# A nanobody against a Niabella NUDIX domain-containing protein

Target sequence: METGITSINLRVYGVLVNDKKQVLVSDERIYYNNLEVTKFPGGGLELGEGTIECVIRECKEEIGIDVEVIDHIYTTDFFQQSAYNPEHQIVSVYYLIKPLEPLRIHVNNGAAVYPKEVSEIFRFVDWNYFNEDVMTLPIDKVVARIMKEKYESL

Starting nanobody (VHH): DVQLVESGGGLVQPGGSLRLSCAYSGSTRRIVLMDWYRQAPGKERELVAGIIVASARYADSTNYADSVKGRFTISRDSAKNTVYLQMNSLKPEDTAVYYCNADLAFDDEPDDYWGQGTQVTVSS

Here is the predicted structure of the unmutated complex.
């Protein structure tokens, strides 16, 4: 193929940490490849919004709550190709966020339980059990590492 | 693609030291994370130590399992394309096959490579 990369897309994610120092993750079955992945909540940047607006919108859509952005954690500074669309390159942006409303989401510090259909299941992971092994995808592992090193005293 | 070769394992007495090496080659430009894992007989594989490779801001940031903090040190030499695990004050509980793992920058799917492992045995 001679066309190479034809599009640049931004993906914006929130690492939600509540007052009990629990980290929210999503156990998902991905529609285009049926893979089981554990991710942070988030999604694609839309025209007419900034990255903070994006992560707030995605959290409202996916989790049903308002959140506050506390800090910028990481933006990818290397080339990242999309497995889904090989002609797309992705810039991934991660924010530290906290809930502005109570979340009634269970804690599971153990093995993920993935949905049988294309869907997602949210869970909290206690800080002591949260590390890069919880996450499936490369950039999410990098972010988990940064969280454990930089934000240990949260 | 990416190739990982571990070396430096062996038999050592409790309290001794070993230095593991992981040489990486091939299409390495997208490696973002290098980790050491270990697996003892009858146990699940566990993360031992990791180091961020690709990022102007966070390169050489490290993380360790609680069981090895203060005893093990992960480092890298980008000029030699090698990651090291310095293991000091070794205990019988550290006996395992140690694996090097590299994660590549890739969105929406896992993209990682594993070495074949090197045995570390700590016994008197």
């Amino acid at each position: 193929m001679e066309t190479g990369i034809t599009s640049i897309n931004l993906r914006v994610y929130g690492v939600l940490v509540n007052d009990k120092k629990q980290v929210l993750v999503s156990d998902e079955r991905i529609y285009y490849n049926n893979l089981e992945v554990t991710k942070f909540p988030g999604g694609g940047l839309e025209l007419g919004e900034g990255t903070i607006e994006c992560v707030i919108r995605e959290c409202k859509e996916e989790i049903g709550i308002d959140v506050e952005v506390i800090d910028h954690i990481y933006t990818t500074d290397f080339f990242q190709q999309s497995a889904y669309n090989p002609e797309h390159q992705i810039v991934s942006v991660y924010y530290l966020i906290k809930p502005l409303e109570p979340l009634r989401i269970h804690v599971n510090n153990g093995a993920a339980v993935y949905p049988k259909e294309v869907s997602e299941i949210f869970r909290f992971v206690d800080w002591n059990y949260f590390n890069e092994d919880v996450m499936t995808l490369p950039i999410d592992k990098v972010v988990a590492r940064i969280m454990k090193e930089k934000y240990e005293s949260l | 693609d990416v190739q990982l070769v571990e070396s430096g394992g062996g038999l050592v007495q409790p309290g001794g030291s070993l230095r593991l090496s992981c040489a990486y080659s091939g299409s390495t430009r997208r490696i973002v994370l290098m980790d050491w894992y270990r697996q003892a007989p009858g146990k699940e594989r566990e993360l031992v130590a990791g180091i961020i490779v690709a990022s102007a801001r966070y390169a050489d940031s490290t993380n360790y399992a609680d069981s090895v903090k203060g005893r093990f040190t992960i480092s890298r030499d980008s000029a030699k394309n090698t990651v090291y695990l310095q293991m000091n004050s070794l205990k019988p509980e550290d006996t395992a096959v140690y694996y090097c793992n590299a994660d590549l920058a890739f969105d929406d799917e896992p993209d990682d490579y594993w070495g074949q492992g090197t045995q570390v045995t700590v016994s008197s």

The site on this NUDIX domain-containing protein has two main parts. A target helix presents nonpolar Pro138, Val142 and Ile146 among basic Lys141, Arg145 and Lys150. A target loop from Asp77 to Tyr84 offers aromatic rings and hydrogen-bonding groups. The binder's CDR1 and CDR2 meet the helix and the start of the loop, while CDR3 lies farther along the loop and reaches target Arg11 and Tyr32.

Numbering is sequential along each chain and follows no antibody scheme. All structures and binding effects described here are computed, and none has been measured.

## The basic helix and its surroundings

The first step changes binder isoleucine 51 to serine, at a CDR2 position that only grazes target Arg145. The variant scores above the starting design and becomes the running best. Ser51 makes a backbone hydrogen bond to that arginine, and binder Val32 and Ile52 gain packing against target Pro138 and Val142, respectively. The smaller side chain may let the binder settle against the helix.

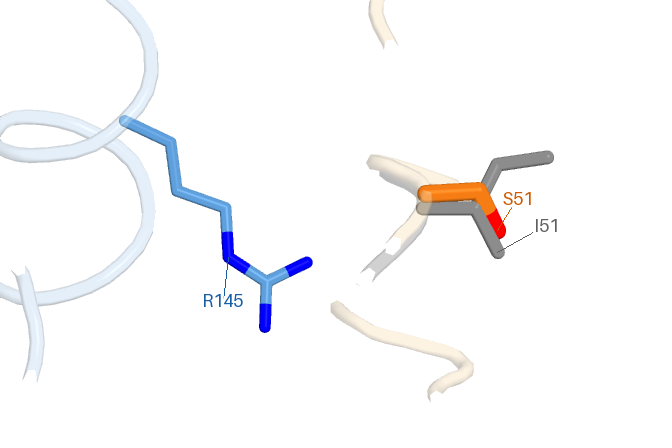
Isoleucine 51 to serine beside target Arg145, with the old side chain gray, the new one orange and target residues blue. The close-ups each come from a single predicted structure, whose polar contacts are dashed; the text follows the consensus of the predictions, so the two can differ.

Next, binder arginine 30 to lysine is paired with leucine 104 to serine. The arginine lies against target Phe79 and hydrogen-bonds to its backbone, while the leucine brushes target Pro138. Predicted binding is essentially unchanged, and neither is kept. Lys30 rests on target Phe78, perhaps trading one aromatic partner for another, and Ser104 stays as peripheral as the leucine.

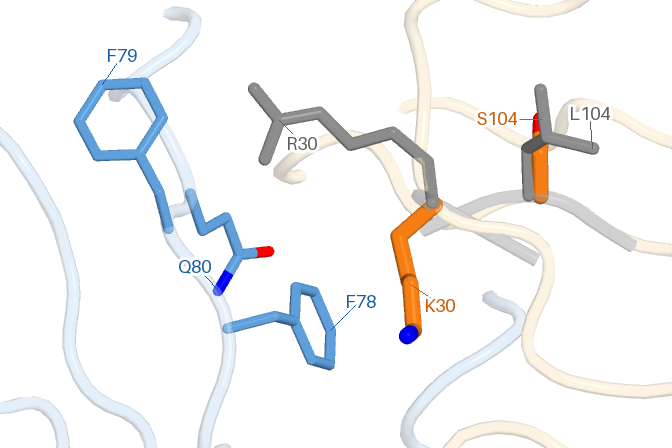
Arginine 30 to lysine and leucine 104 to serine, with target Phe78, Phe79 and Gln80.

Changing binder aspartate 35 to tyrosine replaces an acid that pairs with target Arg145 but sits near the like charge of target Glu132. The variant scores level with the running best and is set aside. Tyr35 hydrogen-bonds to that glutamate, so relief from repulsion may offset the lost salt bridge.

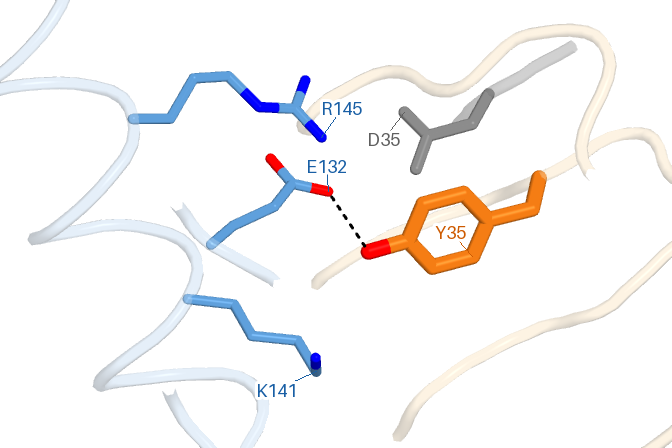
Aspartate 35 to tyrosine, with target Glu132, Lys141 and Arg145.

## The polar edges of the interface

One step combines binder arginine 30 to lysine, aspartate 35 to alanine and aspartate 108 to glutamate. The first two positions contact target Phe79 and Arg145. Binder Asp108 packs against target Ile30 and Tyr32, hydrogen-bonds to Tyr32 and Asn33, and forms a salt bridge with Lys39. The combination scores far below the running best and is dropped. The complex cannot be modelled reliably, leaving the cause unknown.

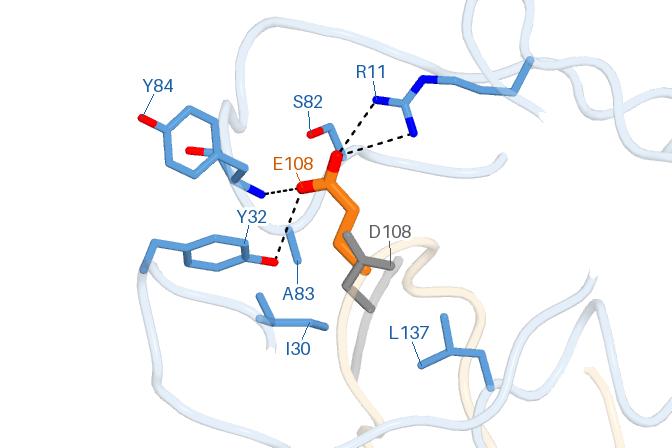
Aspartate 108 to glutamate, with target residues including Arg11, Ile30 and Tyr32.

Binder arginine 57 to serine shortens a CDR2 residue that only skims target His72 and Ile73. The substitution is predicted to diminish binding and is discarded. Ser57 has no lasting partner, and binder Pro110 loses its packing against target Leu35 and Leu137, which suggests an indirect effect.

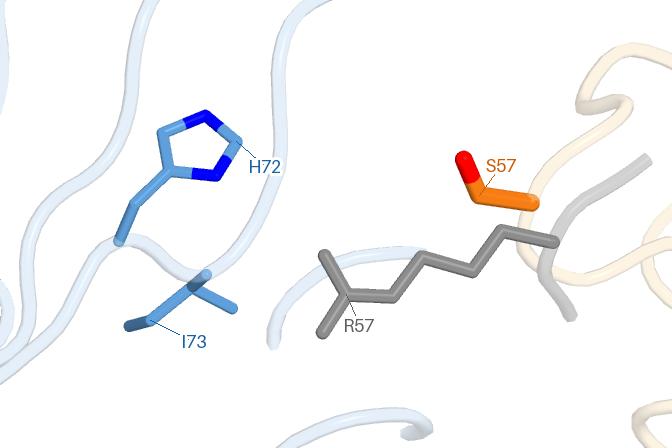
Arginine 57 to serine, with target His72 and Ile73.

In CDR3, aspartate 107 to glutamine neutralizes a residue that forms a salt bridge with target Arg11, lies against Ser82 and Ala83, and hydrogen-bonds to the latter's backbone. This variant scores below the running best, so the aspartate stays. Gln107 contacts target Gln80 and Ile90 and hydrogen-bonds to Ser82, apparently too little to replace the charge pair and backbone bond.

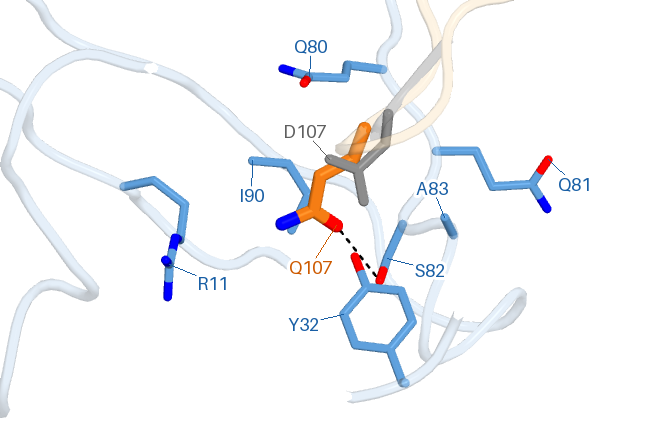
Aspartate 107 to glutamine, with target Arg11, Gln80 to Ala83, and Ile90.

## The charged side chains of the helix

Three binder substitutions come together: leucine 33 to methionine, glycine 50 to serine and aspartate 103 to glutamate. The leucine rests on target Lys141, Val142 and Arg145, the glycine just reaches Arg145, and the aspartate lies against target Pro138. The set is predicted to boost binding and is carried forward.

Ser50 hydrogen-bonds to target Arg145, whose salt bridge with binder Asp35 disappears. Glu103, one methylene longer than aspartate, forms a salt bridge with target Lys141, and Met33 keeps contact with that lysine and target Val142. The new polar pairings plausibly help, but no substitution is tested alone.

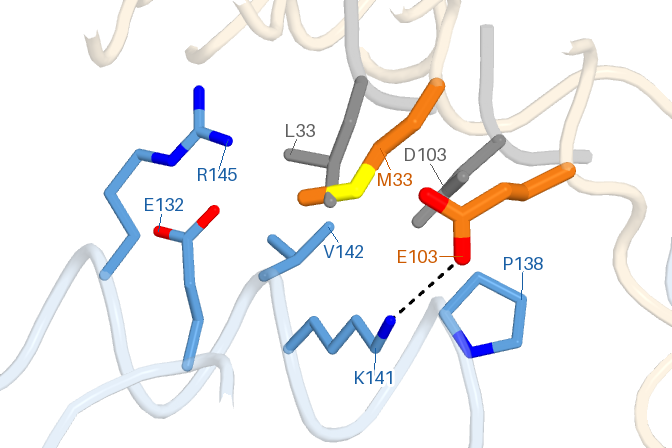
Leucine 33 to methionine and aspartate 103 to glutamate, with target Pro138, Lys141, Val142 and Arg145.

Binder arginine 57 to glutamate reverses a positive charge that now sits near target Lys150. Predicted binding hardly moves, and the arginine is retained. Glu57 lightly contacts target Asp77, while binder Asp107 loses hydrogen bonds to target Ser82 and Ala83, possibly cancelling any electrostatic benefit.

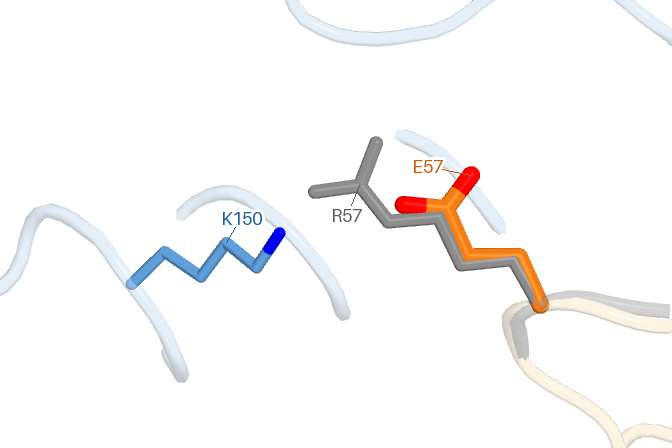
Arginine 57 to glutamate, with target Lys150.

The following step joins binder serine 51 to tyrosine, glutamate 103 to glutamine and proline 110 to serine. The serine grazes target Arg145, the glutamate engages target Pro138 and Lys141, and the proline rests on target Leu137. The variant scores far below the running best and is abandoned. No dependable bound structure emerges, though added bulk, a lost charge or a looser CDR3 could each contribute.

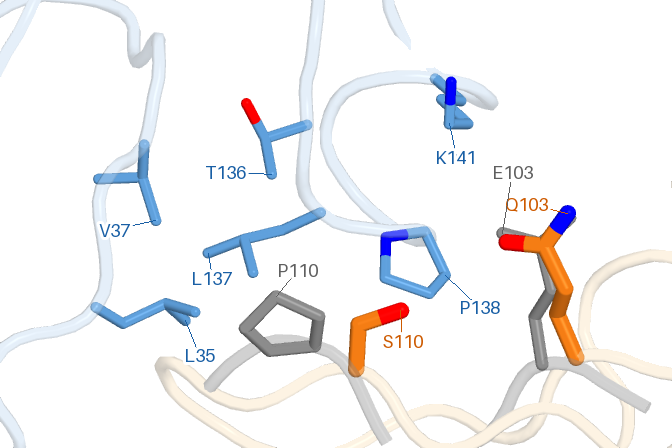
Proline 110 to serine and glutamate 103 to glutamine, with target Leu35, Leu137, Pro138 and Lys141.

## The nonpolar surfaces of loop and helix

Binder tyrosine 58 to proline and alanine 105 to glycine alter two packing residues, the first against target Tyr74 and Ile146, the second against target Phe78. Together they are predicted to diminish binding and are not kept. Pro58 finds no stable contact and Gly105 only brushes the target loop, so lost nonpolar packing is a likely cause.

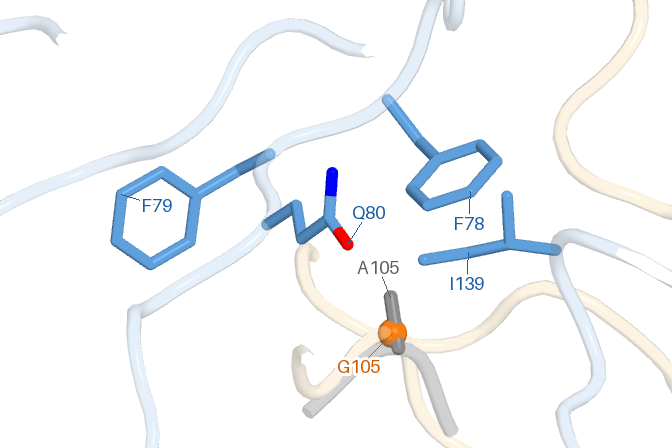
Alanine 105 to glycine, with target Phe78, Phe79, Gln80 and Ile139.

Binder serine 51 to isoleucine restores the starting residue where the serine has only a glancing contact with target Arg145. The reversion scores below the running best, and serine stays. Ile51 holds no persistent contact, and binder Ser55 loses target Tyr74 and Asp77, consistent with a shift in CDR2.

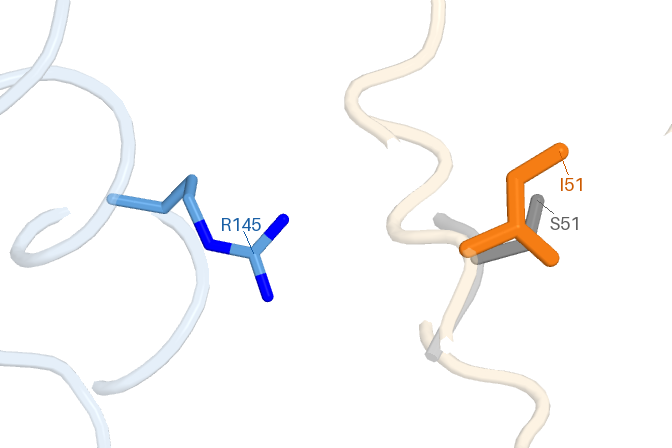
Serine 51 to isoleucine, with target Arg145.

Binder methionine 33 to leucine accompanies alanine 105 to tryptophan. The methionine lies against target Lys141 and Val142, the alanine against target Phe78. This pair scores above the running best and replaces it. Leu33 contacts target Pro138 and Lys141, while Trp105 spreads across target Gln80, Gln81, Ser82, Ile90 and Ile139. The broad indole may fill space between loop and helix, although its effect cannot be separated from the leucine's.

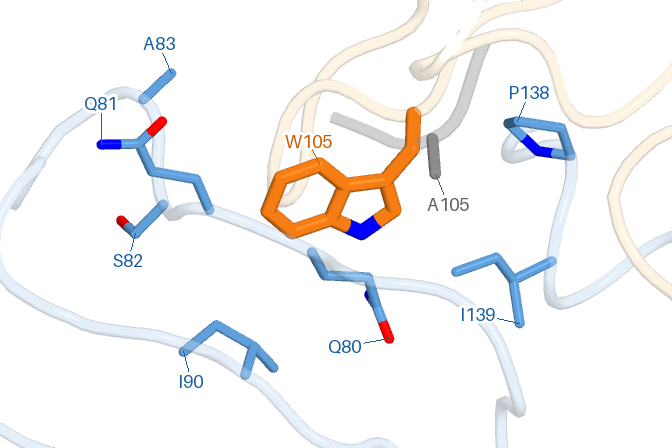
Alanine 105 to tryptophan, with target Gln80 to Ala83, Ile90, Pro138 and Ile139.

## Binder positions just behind the contact surface

Binder aspartate 35 to tyrosine is tried again, now that the aspartate has no steady target partner. This time it is predicted to diminish binding greatly, and it is rejected. Tyr35 just reaches target Lys141, binder Ser50 loses its backbone hydrogen bond to target Arg145, and binder Asn63 loses packing against target Glu132. The ring, tolerated earlier, may disturb this rearranged polar network.

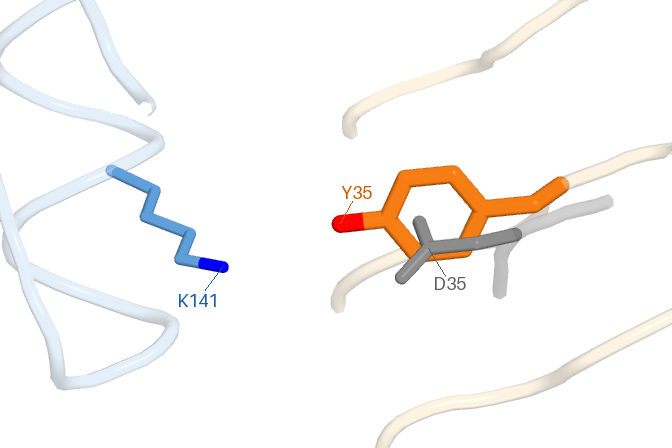
Aspartate 35 to tyrosine, with target Lys141.

Binder serine 51 to isoleucine is also repeated, with the serine still at the fringe of target Arg145. The variant scores below the running best and is dropped. Ile51 is equally marginal, but binder Trp105 exchanges target Ile90 for Phe78, and binder Glu109 loses a hydrogen bond to target Asn33. The effect again appears indirect.

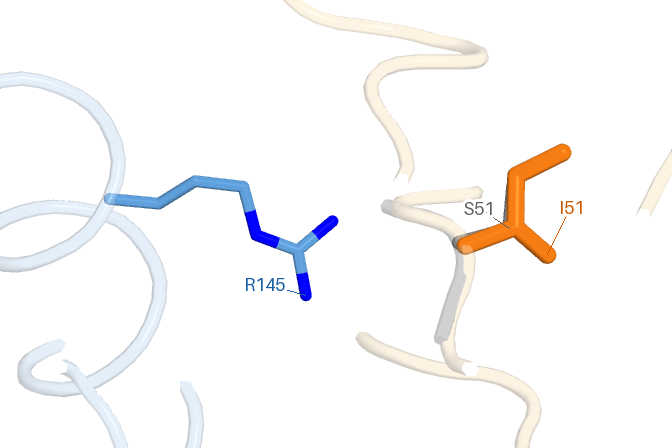
Serine 51 to isoleucine, shown beside target Arg145.

Binder serine 51 to glycine removes the side chain at the same lightly engaged position. The result scores far below the running best, so serine remains. Gly51 still grazes target Arg145, and binder Pro110 loses target Thr136, which hardly explains so large a fall. Glycine may leave CDR2 too flexible, whereas isoleucine may crowd it.

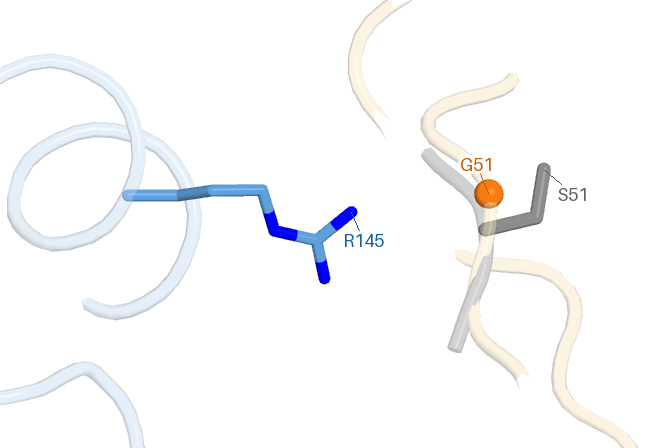
Serine 51 to glycine, with target Arg145.

## The two ends of the target loop

Binder tyrosine 58 to aspartate is combined with aspartate 107 to threonine. The tyrosine rests on target Tyr74 and Ile146, and the aspartate hydrogen-bonds to target Ser82 and the backbone of Ala83 and Tyr84. The pair is predicted to diminish binding sharply and is discarded. No trustworthy model of the complex results, perhaps because two separate attachment points are disturbed at once.

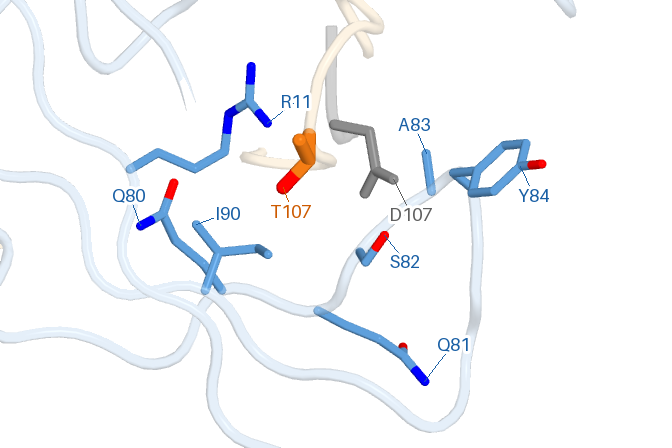
Aspartate 107 to threonine, with target Arg11, Gln80 to Tyr84, and Ile90.

Binder arginine 57 to glutamate returns, with the arginine still near target Lys150. Here the substitution is predicted to boost binding and is kept. Glu57 and its neighbour Ala56 gain backbone hydrogen bonds to target Asp77. These bonds and the end of repulsion from the lysine may outweigh the closeness of two acids. The earlier neutral result suggests that the benefit depends on the surrounding design.

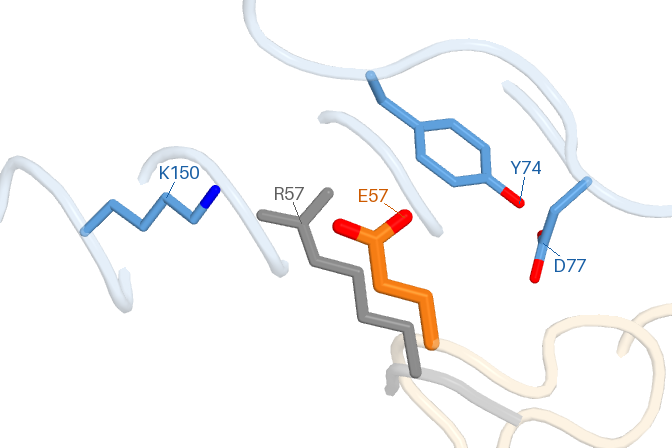
Arginine 57 to glutamate, with target Tyr74, Asp77 and Lys150.

## The interface as a whole

The overall best design scores far above the start. It carries glycine 50 to serine, isoleucine 51 to serine, arginine 57 to glutamate, aspartate 103 to glutamate and alanine 105 to tryptophan.

Final sequence: DVQLVESGGGLVQPGGSLRLSCAYSGSTRRIVLMDWYRQAPGKERELVASSIVASAEYADSTNYADSVKGRFTISRDSAKNTVYLQMNSLKPEDTAVYYCNAELWFDDEPDDYWGQGTQVTVSS

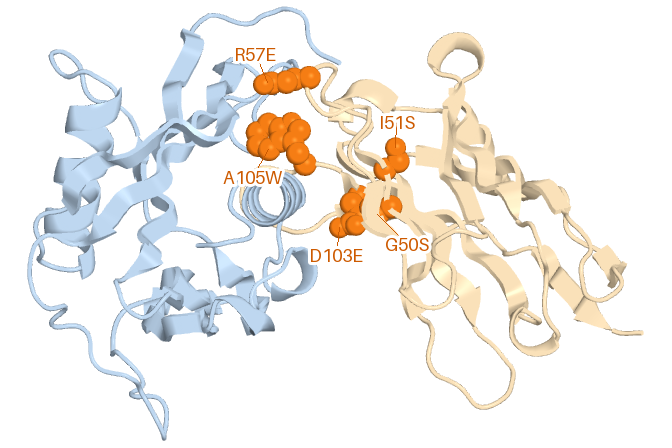
The final complex, with the target pale blue, the binder pale orange and side chains that differ from the start as orange spheres.

The predictions favor polar partners for the target's basic helix: glutamate at binder position 103 for Lys141, and serine at 50 for Arg145. They favor aromatic packing nearby, with binder Tyr58 on target Tyr74 and Ile146, and binder Trp105 reaching target Ile90 and Ile139. These four preferences all rest on combined substitutions. Single substitutions support serine at 51, aspartate over glutamine at 107 beside the target loop, and glutamate at 57 in the final setting.

The predictions disfavor isoleucine or glycine at binder position 51, serine at 57, stripping the packing side chains from 58 and 105 together, and tyrosine at 35 once the helix contacts have rearranged. Positions with little direct contact deserve care, and a neutral substitution is worth reassessing after the interface changes.